Side-chain swaps in a minibinder against a DUF5615 protein

The target is a DUF5615 domain-containing protein from Balneolaceae.

Target sequence: MRILLDECLPKKLKHRIEELDPDFIVSTVPEMDWAGAKDGTLLSKAQKDFDVFITSDRNLSFQQSIEDVGIHVLLLVASTNIYEDLLPLVAKLEPVIKNCEKGQFSRIK

Starting binder: GKKKMLKEFSKEFIKLINEFEEKADDYDNYYINYSLKKGVINLEVVTDDEDDEELYKEFQELVKKAKKLAKKYGLKFKSKYVDADNR

Here is the predicted structure of the unmutated complex.
């Protein structure tokens, strides 16, 4: 499972997600040299090389149509983007990632 | 055009989901899946406590609003309320 983390997420989250399953291969947007890409361009790039895109940016769906998305998009719904607020959500990720369907959006609170 | 219409639908649809999440703010035992494929909106709420009548009532209100919205935009609508143990 190839997983891409949006740049808004704390770097520590990568290792926590990798620990969920040895088959999870996690990269970040900055590691791909895609930092600053517009959301629609980012998803078009990501769907070529990744199965899942994880973000905390709730405005993603408002910026584009939900049709024609070629990747599973997971939105982490937390009060802030700090590590301590996102960490409890990581415990919920494994089954959501494993039940991944291209073009599906998941919201985890 | 169709792209503009689907973008407008998407904005309104996400607003309905946000309203549901605000009303269900006391619950941390569910997650939401959705997609739009081939003119069909799919909405699913997965919970580990399917017997909770209050969360289910909020889901029914979301479904009612989302079905009406989908019809306005000429889209078909499907929904599921699923126990996490049945995955």
């Amino acid at each position: 499972m190839r997983i891409l983390l949006d740049e808004c997420l704390p770097k520590k989250l990568k290792h926590r997600i990798e620990e969920l399953d040895p088959d999870f291969i996690v990269s970040t947007v900055p590691e791909m040299d895609w930092a600053g890409a517009k959301d629609g361009t980012l998803l078009s790039k990501a769907q070529k090389d990744f199965d899942v895109f994880i973000t905390s940016d709730r405005n993603l769906s408002f910026q584009q149509s939900i049709e024609d998305v070629g990747i599973h998009v997971l939105l982490l719904v937390a009060s802030t983007n700090i590590y301590e607020d996102l960490l409890p959500l990581v415990a919920k990720l494994e089954p959501v990632i494993k039940n991944c369907e291209k073009g599906q959006f998941s919201r985890i609170k | 055009g169709k792209k503009k219409m689907l973008k407008e639908f998407s904005k309104e649809f996400i607003k309905l989901i946000n309203e549901f999440e605000e009303k269900a703010d006391d619950y941390d035992n569910y997650y939401i899946n959705y997609s739009l494929k081939k003119g069909v909106i799919n909405l699913e709420v997965v919970t580990d406590d399917e017997d909770d009548e209050e969360l289910y009532k909020e889901f029914q209100e979301l479904v009612k609003k989302a079905k009406k919205l989908a019809k306005k935009y000429g889209l078909k609508f499907k929904s599921k309320y699923v126990d996490a143990d049945n995955r």

All structures and binding effects here are computed predictions, not measurements.

1. For the binder carrying tyrosine 31 to arginine and tyrosine 34 to isoleucine, predicted association is disfavored relative to the parent sequence, the best design so far, which changes only when a round improves on it. On the binder's first strand, Ile34 keeps a backbone hydrogen bond to target Phe105 but loses tyrosine's hydrogen bond to Ser61 and its packing against Ile66, Phe105 and Arg107. Binder Arg31 still meets target Val96, so the missing ring at 34 is the likelier cause.

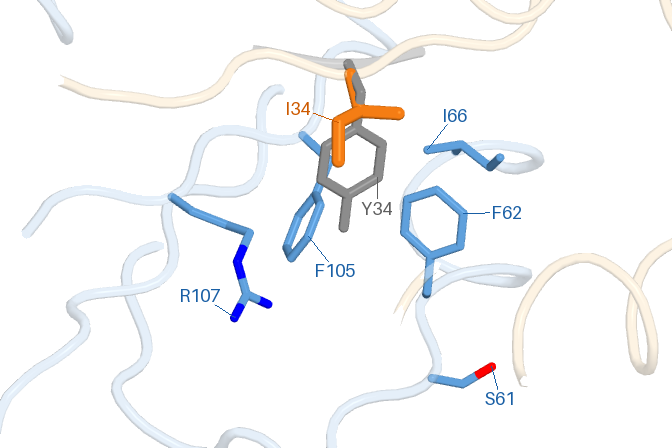
Tyrosine 34 to isoleucine, with the old side chain gray, the new one orange, and target Ser61, Phe62, Ile66, Phe105 and Arg107 blue. The close-ups each come from a single predicted structure, whose polar contacts are dashed; the text goes by what most predictions agree on, which may be fewer bonds.

2. Consider aspartate 25 to threonine with aspartate 28 to glutamate, which together tend to leave predicted binding alone. These binder loop positions give up a salt bridge to target Lys109 and a backbone hydrogen bond to target Lys92, respectively. Both links appear dispensable.

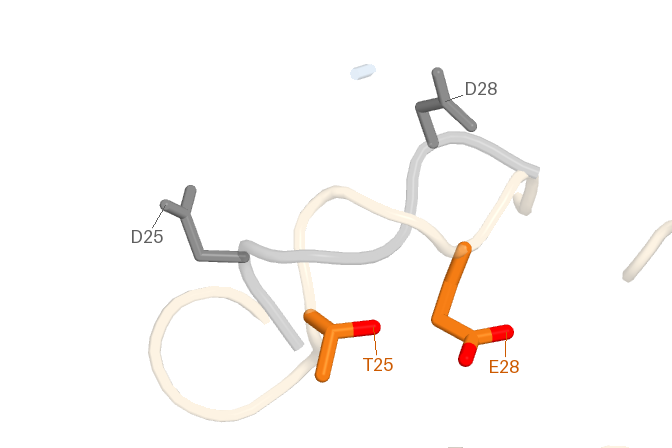
Aspartate 25 to threonine and aspartate 28 to glutamate, with the old binder overlaid on the new pose and no target residue near enough to draw.

3. The variant with serine 10 to methionine and leucine 36 to alanine shows better predicted binding and becomes the parent sequence. On the binder's first helix, Met10 trades serine's hydrogen bond to the target Ile66 backbone for packing against Phe62 and Ile66. On the strand, Ala36 keeps target Ile66 but releases Glu67. Covering a hydrophobic patch with flexible methionine plausibly helps, though neither swap is tested alone.

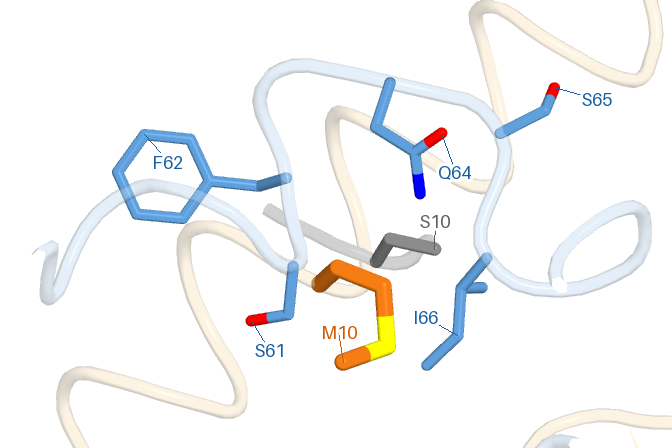
Serine 10 to methionine, beside target Ser61, Phe62 and Ile66.

4. When glutamate 21 to aspartate and isoleucine 32 to asparagine are applied, binding is expected to weaken. Helix residue Asp21 retains the links to target Arg107 and Lys109, and strand residue Asn32 retains its backbone bond to Arg107. These local contacts do not explain the decline, although the helix loses touch with target Phe62 farther away.

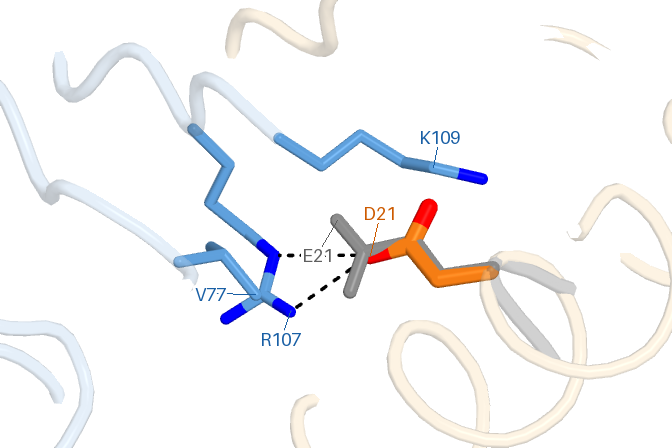
Glutamate 21 to aspartate, with target Val77, Arg107 and Lys109.

5. With lysine 3 to threonine and glutamate 21 to tryptophan on the binder, modelled affinity decreases. Thr3 loses the salt bridge to target Asp68. Trp21 lies against target Val77, Arg107, Ile108 and Lys109 but has no charge to pair with Arg107. Broader packing apparently fails to repay the lost charge pairs.

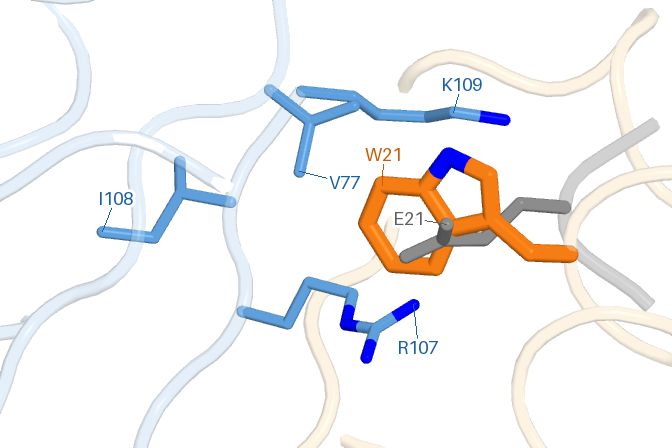
Glutamate 21 to tryptophan, among target Val77, Arg107, Ile108 and Lys109.

6. For the variant with methionine 10 to tryptophan and glutamate 21 to glutamine, predicted affinity declines. Binder Trp10 leaves target Phe62 and Ile66 and only grazes Gln63 and Gln64, suggesting that the bulky ring fits poorly. Binder Gln21 reduces the salt bridge with target Arg107 to a hydrogen bond. Either change could be responsible.

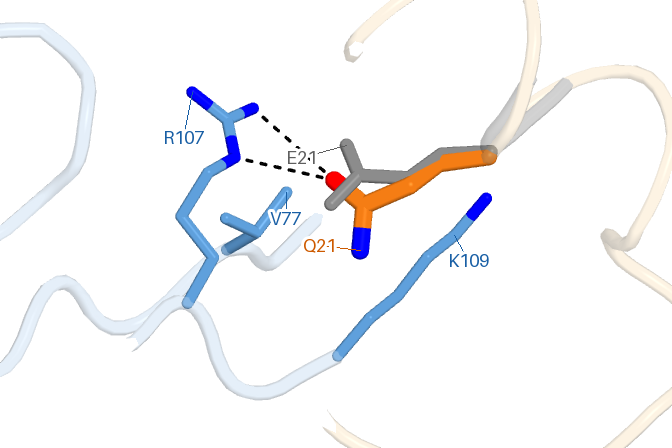
Glutamate 21 to glutamine, near target Val77, Arg107 and Lys109.

7. For the binder carrying glutamate 21 to arginine and tyrosine 30 to isoleucine, predicted association is strongly disfavored. The complex cannot be placed reliably, so the new contacts are unknown. In the parent sequence, strand residue Tyr30 only brushes target Lys109, whereas Glu21 engages both Arg107 and Lys109. Repulsion between binder Arg21 and these positive residues is a reasonable guess.

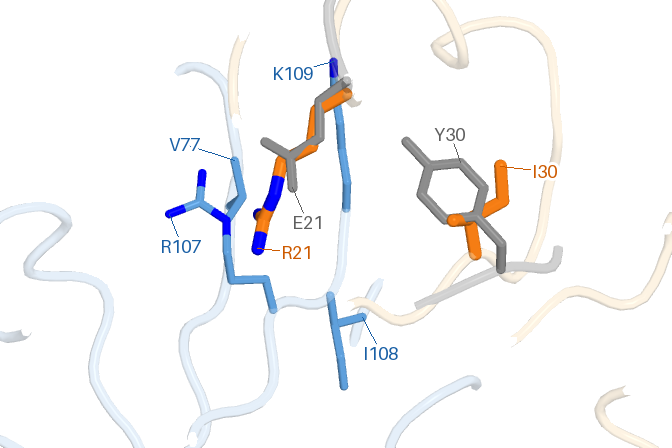
Glutamate 21 to arginine and tyrosine 30 to isoleucine, overlaid on the earlier pose beside target Val77, Arg107, Ile108 and Lys109.

8. Consider glutamate 22 to aspartate with aspartate 25 to serine, which leave computed binding about the same. Binder helix position 22 stays at the fringe of target Lys109, while Ser25 drops the salt bridge to it. As in round 2, that bridge seems to add little, perhaps because water competes well for exposed charges.

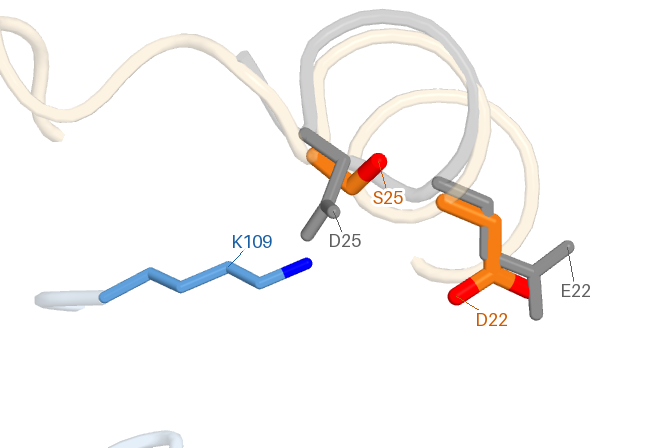
Glutamate 22 to aspartate and aspartate 25 to serine, with target Lys109.

9. The variant with tyrosine 31 to valine and arginine 87 to glutamate shows poorer predicted binding. Binder Val31 still touches target Val96, but offers less surface than an aromatic ring. At the binder's C-terminus, Glu87 loses arginine's hydrogen bond to target Gln104. The two effects cannot be separated here.

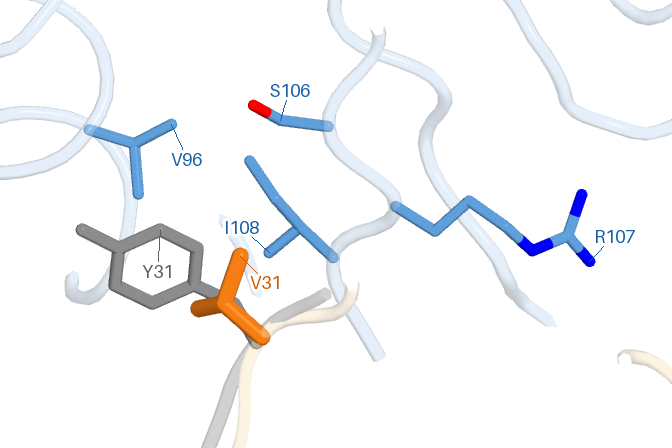
Tyrosine 31 to valine, with target Val96, Ser106, Arg107 and Ile108.

10. When glutamate 21 to glutamine and lysine 37 to isoleucine are applied, binding is predicted to weaken. Binder Gln21 again forms only a hydrogen bond with target Arg107, while Ile37 on the strand gives up a marginal contact with target Glu67. Glutamine has now fared worse with two different partner swaps, which suggests that the charge at 21 matters.

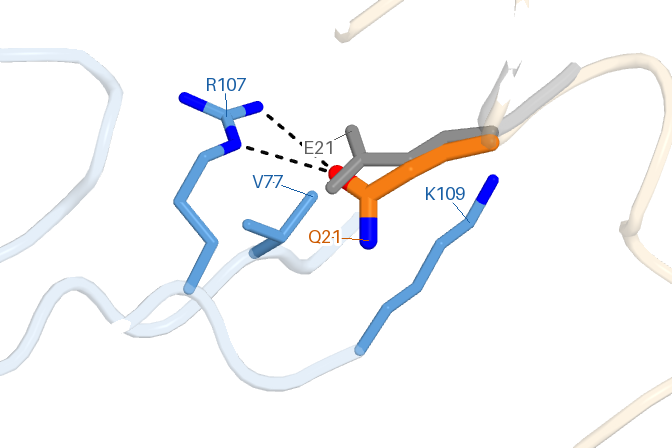
Glutamate 21 to glutamine, shown with target Val77, Arg107 and Lys109.

11. With asparagine 18 to aspartate and asparagine 33 to glutamate on the binder, computed affinity decreases. On the helix, Asp18 turns a hydrogen bond with target Arg107 into a salt bridge. On the strand, Glu33 hydrogen-bonds to target Gln104 instead of Ser106, and binder Arg87 loses its own bond to Gln104. This rearrangement may cost more than the new bridge supplies.

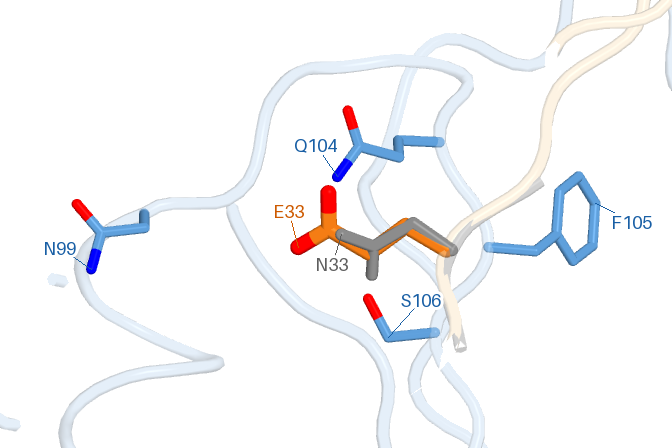
Asparagine 33 to glutamate, beside target Asn99, Gln104, Phe105 and Ser106.

12. For the variant with isoleucine 17 to alanine and valine 63 to alanine, predicted affinity holds steady. Binder Ala17 still reaches target Arg107, and position 63, on the second helix, has no lasting target contact either way. Binder Met10 and Lys11 shift from target Phe62 to Gln64, and binder Lys3 loses its bridge to target Asp68, so such losses need not explain the declines in other rounds.

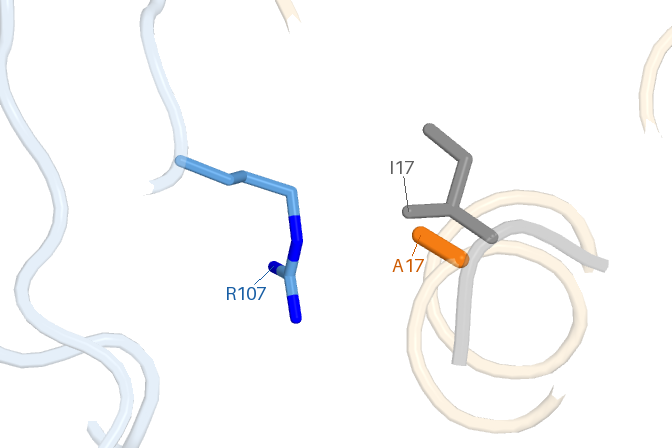
Isoleucine 17 to alanine, next to target Arg107.

13. For the binder carrying isoleucine 32 to leucine and alanine 36 to glycine, modelled association is on par with the parent sequence. Binder Leu32 keeps the backbone bond to target Arg107 and also leans against it, while Gly36 only skims target Ile66 and Glu67. An aliphatic side chain of similar size seems acceptable at 32.

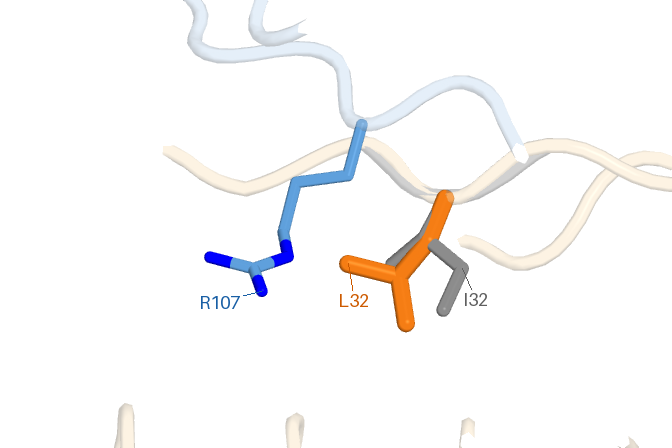
Isoleucine 32 to leucine, next to target Arg107.

14. Consider leucine 6 to histidine with tyrosine 31 to serine, which greatly worsen predicted binding. On the binder helix, His6 loses leucine's packing against target Ile66 and scarcely reaches Glu67. On the strand, Ser31 no longer covers target Val96. Removing hydrophobic contact at two separate sites probably accounts for the large drop.

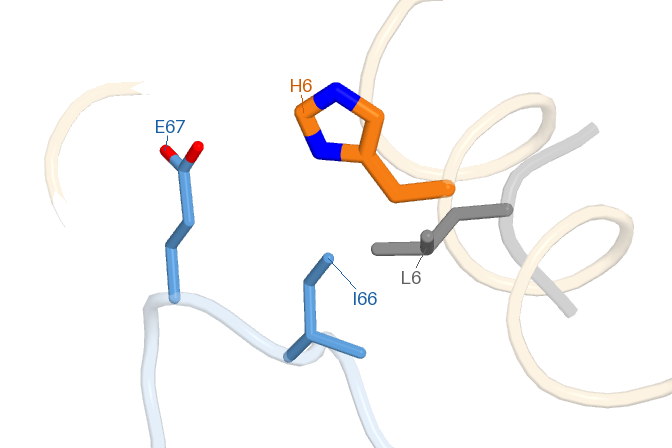
Leucine 6 to histidine, with target Ile66 and Glu67.

15. The variant with aspartate 25 to tyrosine and isoleucine 32 to tyrosine shows much poorer predicted binding. Binder Tyr25 exchanges its salt bridge to target Lys109 for packing and a backbone hydrogen bond, and Tyr32 stays paired with target Arg107. The binder helix, however, leaves target Phe62 and picks up Arg58. The added bulk may displace the helix, though it is unclear which ring matters more.

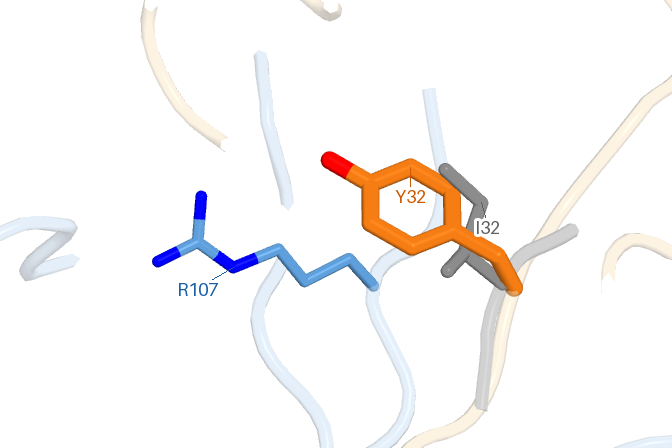
Isoleucine 32 to tyrosine, beside target Arg107.

16. When glutamate 21 to valine and arginine 87 to serine are applied, binding is expected to weaken sharply. Binder Val21 still touches target Lys109 but loses the backbone hydrogen bond to it and the salt bridge to Arg107. Binder Ser87 loses the bond to target Gln104. The result again fits a need for an acid at 21.

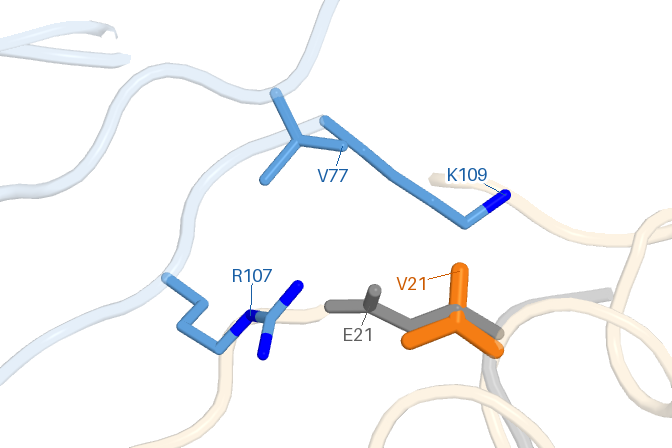
Glutamate 21 to valine, with target Val77, Arg107 and Lys109.

17. With tyrosine 34 to phenylalanine and alanine 36 to glutamate on the binder, predicted affinity decreases. Lacking the hydroxyl, Phe34 cannot hydrogen-bond to target Ser61, and it also loses contact with Ile66. Binder Glu36 brings a negative charge close to target Glu67. Both the missing bond and the repulsion are plausible costs.

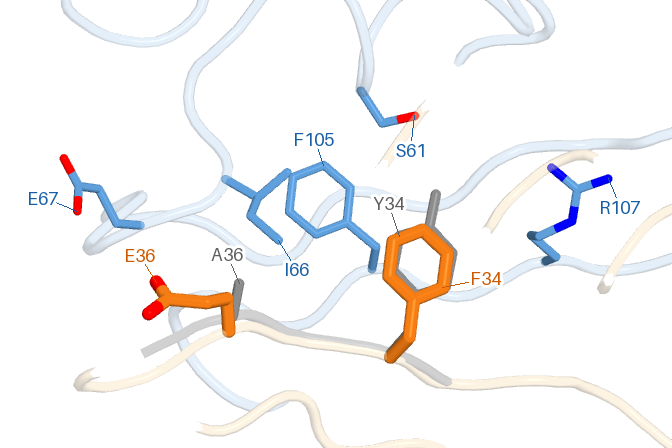
Tyrosine 34 to phenylalanine and alanine 36 to glutamate, with target Ser61, Ile66, Glu67, Phe105 and Arg107.

18. For the variant with lysine 2 to arginine and glutamate 8 to arginine, predicted affinity improves, and both swaps enter the parent sequence. At the start of the binder helix, Arg2 forms a salt bridge with target Glu67, where lysine had no stable contact. Arginine's longer reach may explain the gain. Position 8 stays off the target, although its charge reversal could contribute indirectly.

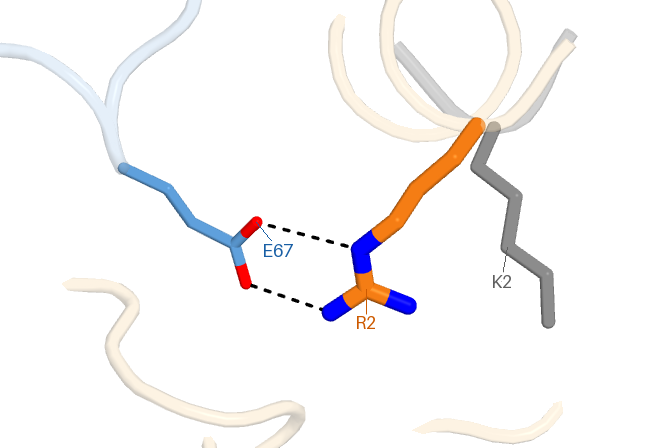
Lysine 2 to arginine, with target Glu67.

19. For the binder carrying asparagine 18 to glutamate and arginine 87 to lysine, predicted association is favored over the parent sequence, and both swaps are kept. Binder Glu18 replaces a hydrogen bond with a salt bridge to target Arg107, joining Glu21, while position 87 rests against target Asn99 before and after. The bridge is the likelier cause. Asp18 also formed one in round 11, where its shorter reach or the partner swap may have cancelled any benefit.

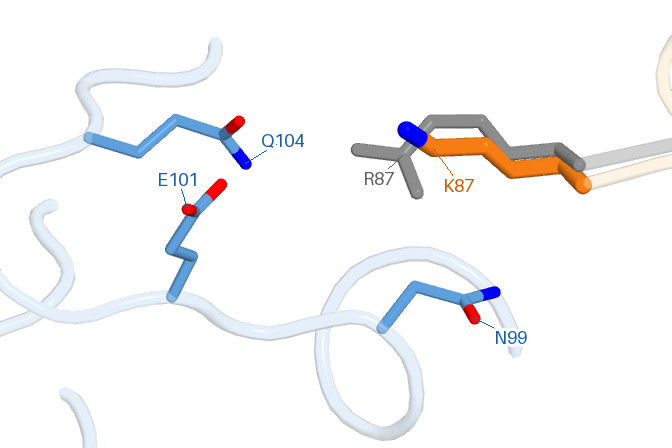
Arginine 87 to lysine, near target Asn99, Glu101 and Gln104.

The best design carries the swaps of rounds 3, 18 and 19. Its interface is modelled with confidence, and it is predicted to bind far better than the starting binder.

Final binder: GRKKMLKRFMKEFIKLIEEFEEKADDYDNYYINYSAKKGVINLEVVTDDEDDEELYKEFQELVKKAKKLAKKYGLKFKSKYVDADNK

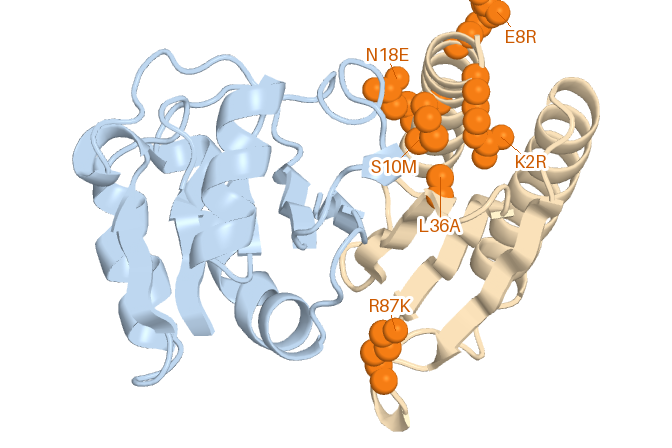
The whole final complex, with the target pale blue, the binder pale orange, and side chains that differ from the start as orange spheres.

The predictions favor a binder that pairs strand positions 32 and 34 with the backbone of target Arg107 and Phe105 and lays a helix alongside. Because the swaps came in pairs, preferences at single positions remain inferences. Binder Leu6 and Met10 suit the hydrophobic patch around target Ile66 and Phe62, Tyr31 covers target Val96, and Tyr34 supplies both a ring for packing and a hydroxyl for target Ser61. Binder position 32 suits isoleucine or leucine, 33 an asparagine facing target Ser106, and 36 a small neutral residue.

The predictions also favor complementary charges along the helix: binder Arg2 and Lys3 facing target Glu67 and Asp68, and binder Glu18 and Glu21 facing target Arg107. Every variant that replaces Glu21 fares worse, even the one with aspartate. Binder positions 17, 22, 25, 28 and 63 tolerate modest swaps. The changes to avoid are a neutral or positive residue at 21, an acid at 36, bulky rings at 10, 25 or 32, and the loss of Leu6, Tyr31 or Tyr34.